# Reading an interface: a minibinder for a transcription elongation factor

The target, a Flavobacteriaceae transcription elongation factor or one domain of it: MVANKEELYHKCLETVNKQINKYQNEMDQIKESMENNDAHTDYDEDDSKGQLLGDFEKYAGYLDNSRKMKEKISKIDRKHYTEEIDFGSVIETSENYYFISAALGQITLEEGSTVYAISTDAPIYQEMKGKKAGESFKFNDKEHKILNVH

The starting design, an 86-residue minibinder: SAMARILLYPLLAGKATEKDLANLRKYYGDDVVDMAMRLGDMIQNLDVPEEEIEAAYEKLAKKVSPETAKSLRFFFKFLMNARRLQ

A model of the two together, with the target as the first chain:
């Protein structure tokens, strides 16, 4: 598990690259939909075109966020381990595994275990930041024990 | 129109197709499109100071409707954020 920080890093990059491609494709599809409607709509304005513009701008915002996530993940030093929980740490707790990287959710490794990719803005990270293996923290009225930090 | 506003994004990003440009010129006129293309070129050139880019943006924003300026500002901020990450 610990030796697979390399795998986890690459799966996180893979995940964010898929998000970037997805959001770009959504924007392309909206543009194509608008182009088809414009061939017939010189005299027709309705709420569907306002919705499509809103969706386009929404996906542009998601794309911006995903690019920021990718840049942040790319800066993680996969070969440097620290005792204290910080950006880039992989943490085993009594409840779950966490990777302090970006808000990407659940990542499944090849051996089947799951790790939660979370950002430094996550409330649970704020409770574990700077702590070491053997220490505990409280989150959502539960005690969590830090078992390993990498 | 909503289509013309959506096309402002690829225009500023330097990714507008010839079809996109034809539609944009039809809606906004050649002067607005040419200004937007120059702004897009400035955004992509990391040697251009942000102050000059912002001045070019403001000049363009004054030549368009309030609704167009709203979309233009949204996409401009998005592209400037991307630029700063480089």

The site is largely helical. The target's hydrophobic Met27, Met34, Leu53, Phe56, Ala60 and Leu63 lie among charged residues, including Lys31, Glu35, Glu57, Asp64, Arg67 and Lys68. The binder meets them mainly with helices 1 and 5. All structures and outcomes here are computed predictions, plausible but untested by experiment.

## Step 1: N81Q

The binder's Asn81, in helix 5, only grazes the target's Asp64 and Lys68. Is the N81Q variant predicted to hold the target more tightly?

Result: Seemingly not; its modelled grip loosens. Glutamine carries the same amide on a longer arm, but no reliable pose shows why that hurts.

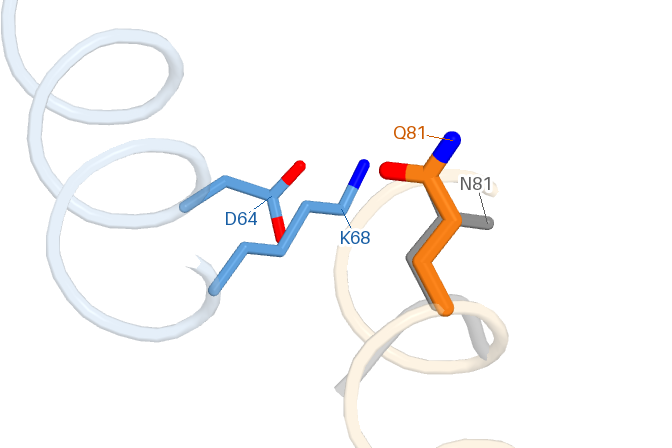
N81Q overlaid on the earlier pose, with the old side chain gray, the new one orange, and target Asp64 and Lys68 blue. The close-ups each come from a single predicted structure, whose polar contacts are dashed; the text counts only contacts that most of the models share.

## Step 2: M3Q and Y9V

In binder helix 1, Met3 rests against the target's Met34, Glu35 and Asp38, and Tyr9 against its Met27 and Phe56. Do M3Q and Y9V do anything to predicted binding?

Result: Yes, they are expected to weaken it. A more polar residue at 3 and a smaller one at 9 could each cost hydrophobic contact.

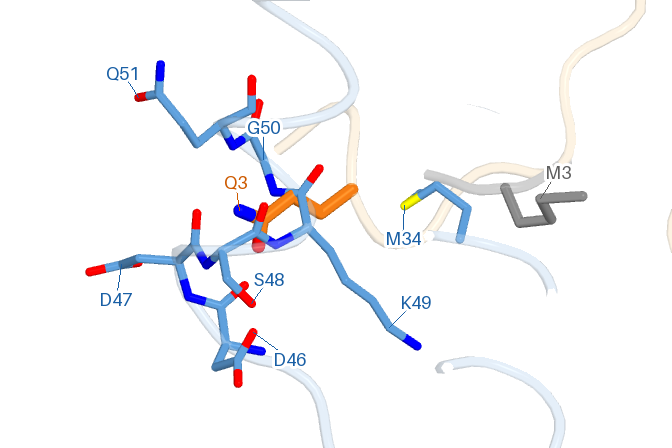
M3Q overlaid on the earlier pose, with target residues including Met34 and Lys49.

## Step 3: F75K

Phe75, in binder helix 5, lies against the target's Phe56 and Glu57. Does F75K enhance predicted affinity over the best design so far?

Result: No, predicted affinity is diminished. Lysine's placement is uncertain, but any attraction to Glu57 probably fails to repay the lost aromatic packing.

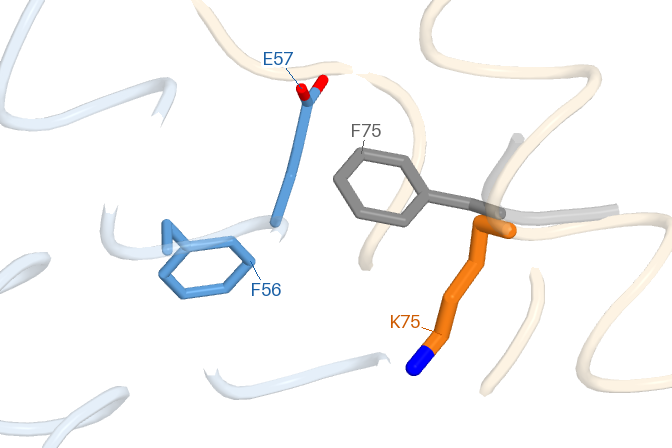
F75K overlaid on the earlier pose, beside target Phe56 and Glu57.

## Step 4: M3R and F74W

The binder's Met3 touches the target's Met34, Glu35 and Asp38, while Phe74, in helix 5, covers target Glu57 and Ala60. Is M3R with F74W a neutral change?

Result: No, it is detrimental to modelled binding. Either arginine's charge or tryptophan's bulk might be responsible.

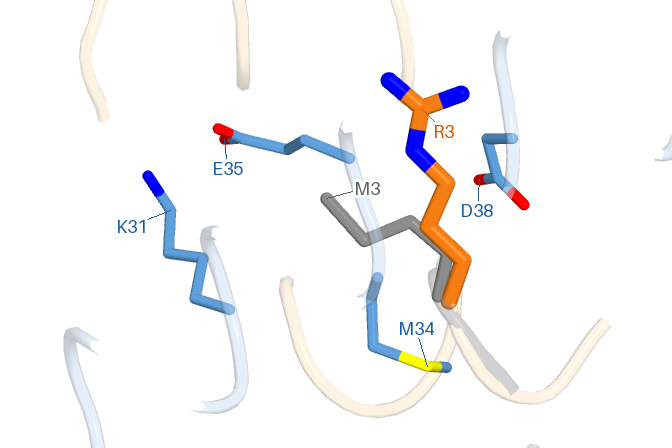
M3R overlaid on the earlier pose, near target Met34, Glu35 and Asp38.

## Step 5: M3I and S71I

Ser71, in binder helix 5, hydrogen-bonds to the target's Glu57, and the binder's Met3 sits on the patch around target Met34. Is M3I with S71I an upgrade?

Result: No, a predicted downgrade. Isoleucine's side chain cannot make serine's hydrogen bond, and its branching may also fit poorly at position 3.

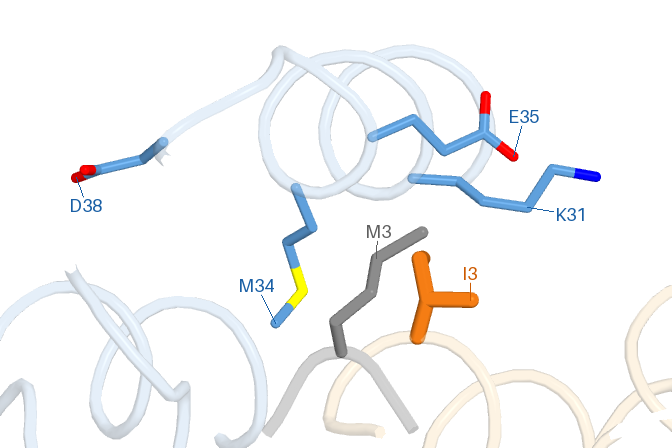
M3I with target Lys31, Met34, Glu35 and Asp38.

## Step 6: N81Y

N81Y puts a large ring where the binder's Asn81 just brushes target Asp64 and Lys68. Is this variant expected to hold on more tightly?

Result: Seemingly not; its computed grip loosens. No dependable pose emerges, but since glutamine also loses, this position may prefer a short side chain.

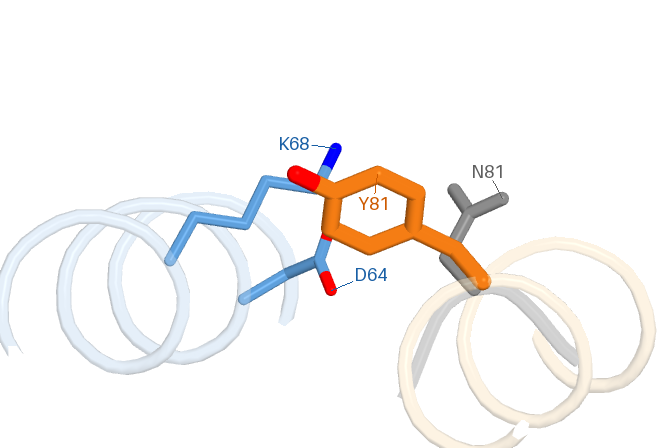
N81Y overlaid on the earlier pose, beside target Asp64 and Lys68.

## Step 7: L85F

Leu85, at the end of binder helix 5, leans on the target's Lys68. Does L85F affect modelled binding at all?

Result: Yes, it is predicted to weaken it. A rigid ring may suit this spot less well than leucine, though no trustworthy contacts confirm that.

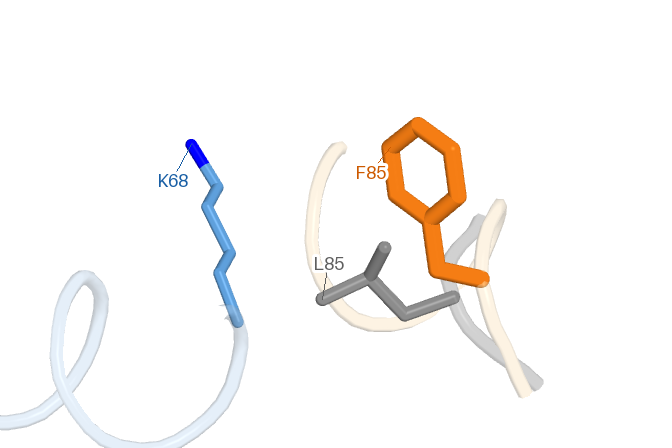
L85F overlaid on the earlier pose, next to target Lys68.

## Step 8: G29S and F74K

The binder's Gly29 sits in a loop without lasting target contact, while its Phe74 meets target Glu57 and Ala60. Do G29S and F74K enhance computed affinity?

Result: No, computed affinity is diminished. Losing the ring's packing is a plausible cause, but replacing a flexible glycine could also strain the loop.

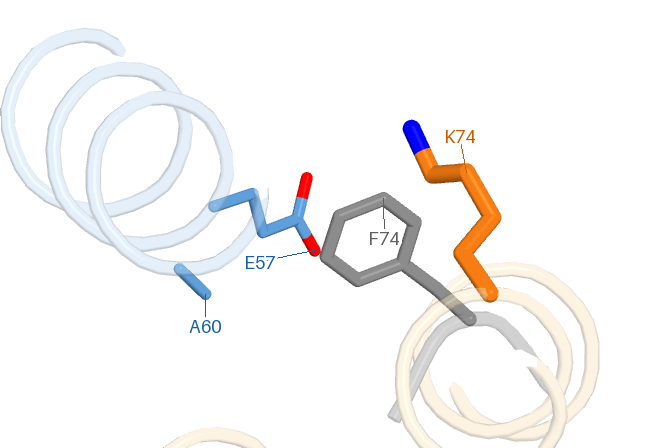
F74K overlaid on the earlier pose, with target Glu57 and Ala60.

## Step 9: R5E and F74M

Arg5, in binder helix 1, lies along target Leu53, and the binder's Phe74 against target Glu57 and Ala60. Is R5E with F74M neutral?

Result: No, it is predicted to be detrimental. A charge reverses and a ring disappears together, so their effects cannot be separated. The start remains the best design so far.

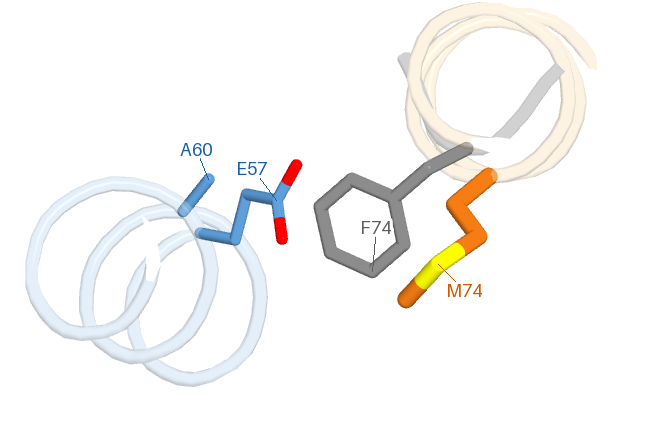
F74M overlaid on the earlier pose, with target Glu57 and Ala60.

## Step 10: M3Y

Here the binder's Met3, which contacts target Met34, Glu35 and Asp38, changes alone. Is M3Y an upgrade?

Result: Yes, a large predicted upgrade, and it is carried forward. Tyr3 keeps the Met34 and Glu35 contacts and meets the target's His40 instead of Asp38. Its ring probably offers a broader packing surface, with a hydroxyl that tolerates the polar surroundings.

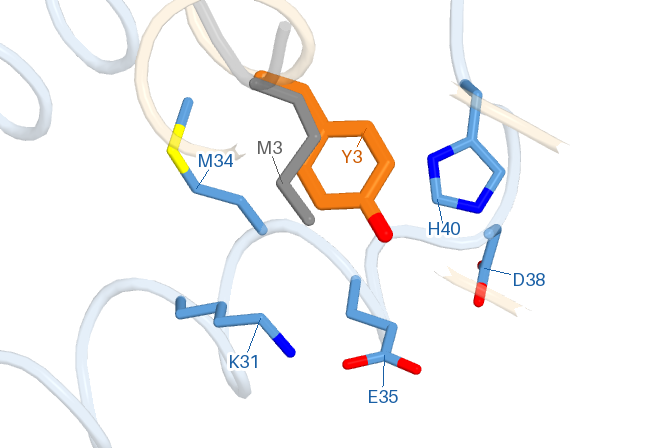
M3Y among target Met34, Glu35, Asp38 and His40.

## Step 11: F75L and N81T

In the best design so far, Phe75 presses on target Phe56 and Glu57, and Asn81 now touches and hydrogen-bonds to target Asp64. Do F75L and N81T tighten the predicted hold?

Result: Seemingly not; the modelled grip loosens greatly. Leucine may cover Phe56 less well, threonine may fall short of Asp64, or both.

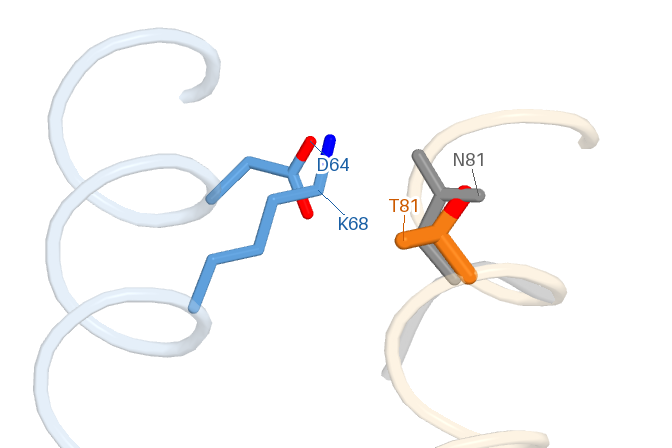
N81T overlaid on the earlier pose, beside target Asp64 and Lys68.

## Step 12: A2G

Ala2, at the start of binder helix 1, touches the target's Lys49. Does A2G do anything to computed binding?

Result: Yes, it is predicted to weaken it sharply. The pose is uncertain, but glycine removes a packing methyl group and favors helices less than alanine, so this end may fray.

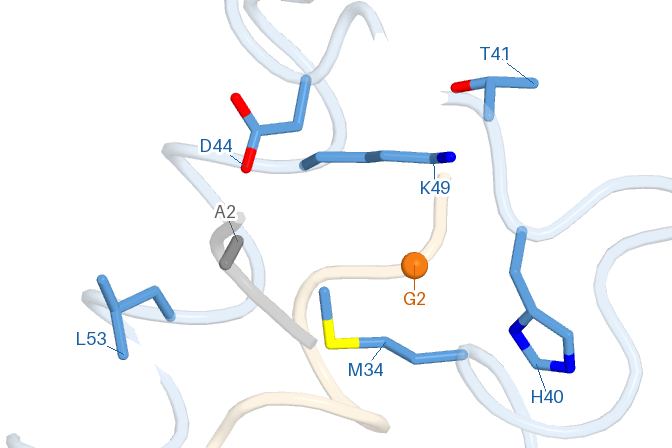
A2G overlaid on the earlier pose, with target residues including His40, Lys49 and Leu53.

## Step 13: K19M

Lys19, in binder helix 2, lies against the target's Glu35 and forms a salt bridge with it. Does K19M enhance predicted affinity over the best design so far?

Result: No, predicted affinity is greatly diminished. Methionine is similarly long and flexible but uncharged, which suggests that the charge pairing matters.

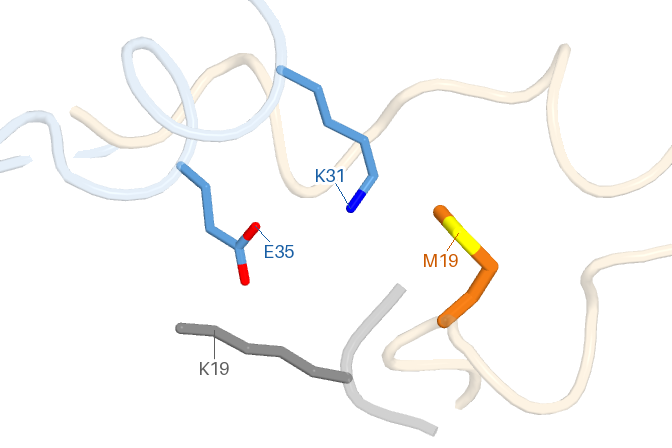
K19M overlaid on the earlier pose, near target Lys31 and Glu35.

## Step 14: I6L and A82E

Ile6, in binder helix 1, nestles among target Lys31, Met34, Leu53 and Phe56. Ala82, in helix 5, hardly reaches target Arg67. Is I6L with A82E neutral?

Result: No, it benefits predicted binding, and both substitutions are kept. Leu6 gives up Leu53, which the binder's Ala2 picks up, while Glu82 settles against Arg67 in a salt bridge. That bridge is an attractive explanation, but neither substitution is tested alone.

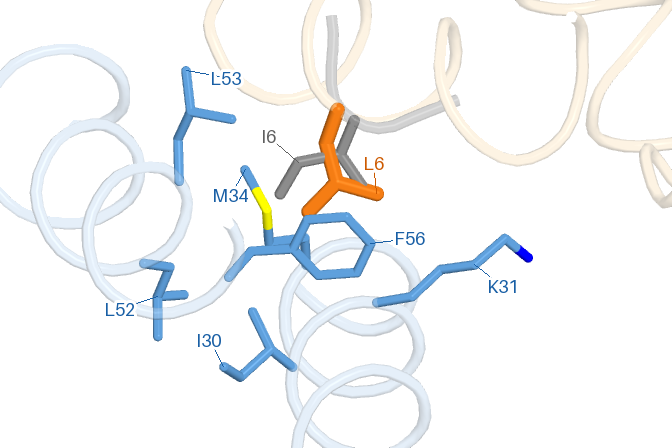
I6L among target Lys31, Met34, Leu53 and Phe56.

## Step 15: L6F

The binder's Leu6 contacts target Lys31, Met34 and Phe56. Is L6F an upgrade?

Result: No, a steep predicted downgrade. Phe6 keeps those contacts and adds target Leu53. Elsewhere in the binder, however, Tyr3 loses target Glu35, Tyr9 loses target Met27, and Asp20 loses its salt bridge to target Lys31. The larger ring probably props its neighbors away from the surface.

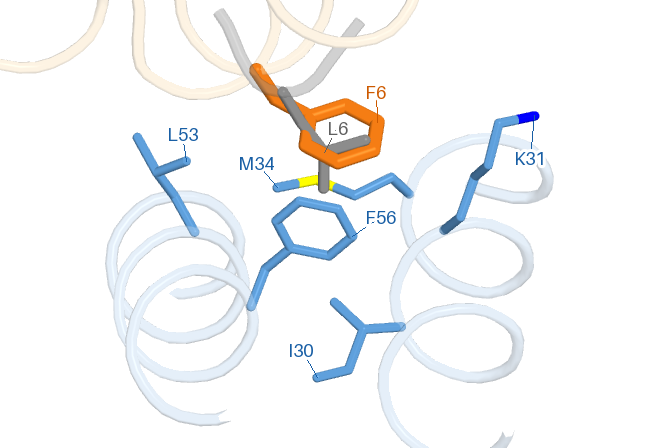
L6F among target Lys31, Met34, Leu53 and Phe56.

## Step 16: F78I

Phe78, in binder helix 5, covers the target's Ala60, Leu63 and Asp64. Is the F78I variant predicted to hold on more tightly?

Result: Seemingly yes; its modelled grip tightens, and the substitution is kept. Ile78 retains Ala60 and Asp64 but not Leu63. The binder's Ser71 regains its hydrogen bond to target Glu57 and Asn81 meets target Lys68, while Phe74 leaves Ala60 and Leu85 leaves Lys68. The smaller side chain may let helix 5 seat more comfortably.

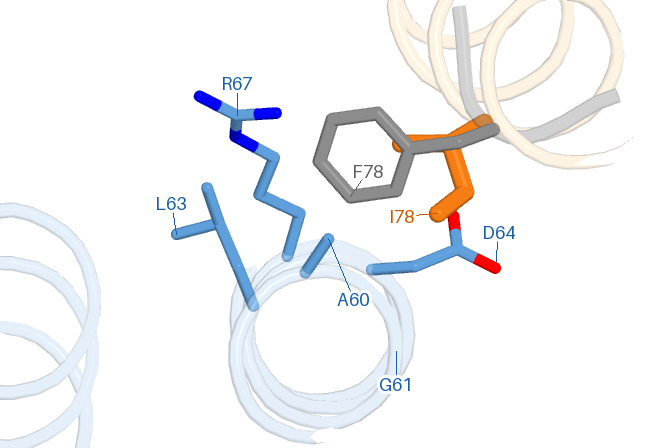
F78I with target Ala60, Leu63 and Asp64.

## Step 17: Y3V and S71K

The binder's Tyr3 rests on target Met34 and Glu35, and its Ser71 hydrogen-bonds to target Glu57. Do Y3V and S71K change predicted binding at all?

Result: Yes, they are expected to weaken it greatly. Val3 reaches only Met34, while Lys71 lies against Glu57 and forms a salt bridge. Losing tyrosine's broad contact may outweigh that bridge, though lysine could itself be harmful.

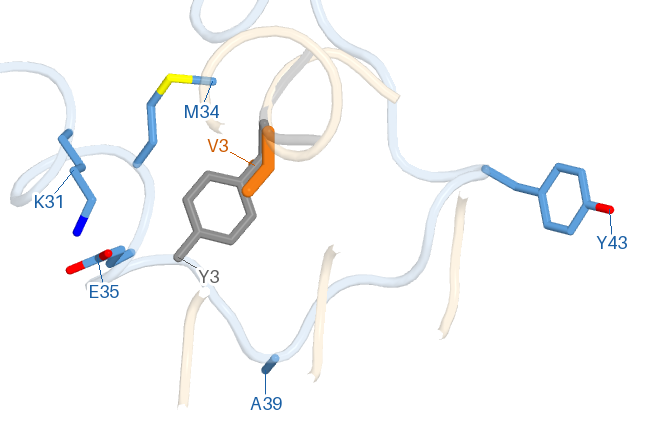
Y3V with target residues including Met34, Glu35 and Tyr43.

## Step 18: I78Y

The binder's Ile78 sits against target Ala60 and Asp64. Does I78Y enhance modelled affinity over the best design so far?

Result: No, modelled affinity is much diminished. The binder adopts a different pose, with Tyr78 hydrogen-bonding to target Gln24 and Lys31 and touching Met27, Lys31 and Phe56. A bulky, polar-tipped ring probably fits the original seat poorly.

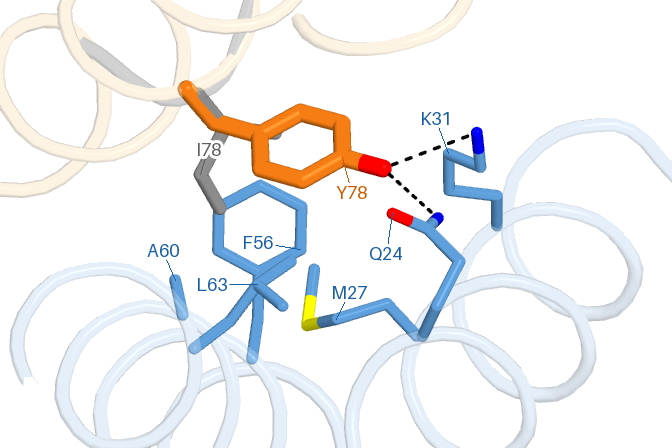
I78Y with the old binder overlaid on the new pose, near target Gln24, Met27, Lys31 and Phe56.

## What this target wants

The overall best design: SAYARLLLYPLLAGKATEKDLANLRKYYGDDVVDMAMRLGDMIQNLDVPEEEIEAAYEKLAKKVSPETAKSLRFFFKILMNERRLQ

It carries M3Y, I6L, F78I and A82E, and is predicted to bind far better than the start.

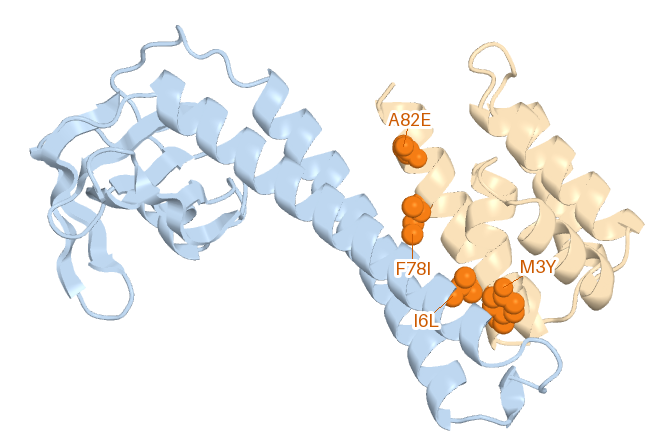
The final complex, target pale blue and binder pale orange, with side chains that differ from the start as orange spheres.

On binder helix 1, the predictions favor tyrosine at 3, against target Met34 and Glu35, as the clearest single gain. They also favor alanine at 2 and a medium aliphatic residue at 6. On helix 2, they favor lysine at 19, although its bridge to target Glu35 is not evident in the final complex, where Asp20 pairs with target Lys31.

On helix 5, they favor compact isoleucine at 78 and asparagine at 81, both facing target Asp64. Support for the binder's Arg5, Tyr9, Ser71, Phe74 and Phe75, and for Glu82 opposite target Arg67, comes mostly from paired substitutions; of these, only Phe75 is tested alone.

The predictions disfavor glycine at 2, an uncharged methionine at 19, lysine at 75, larger residues at 81, and aromatic rings at 6, 78 or 85. Overall, they favor hydrophobic side chains sized to their seats, bordered by polar residues that complement the target's charges.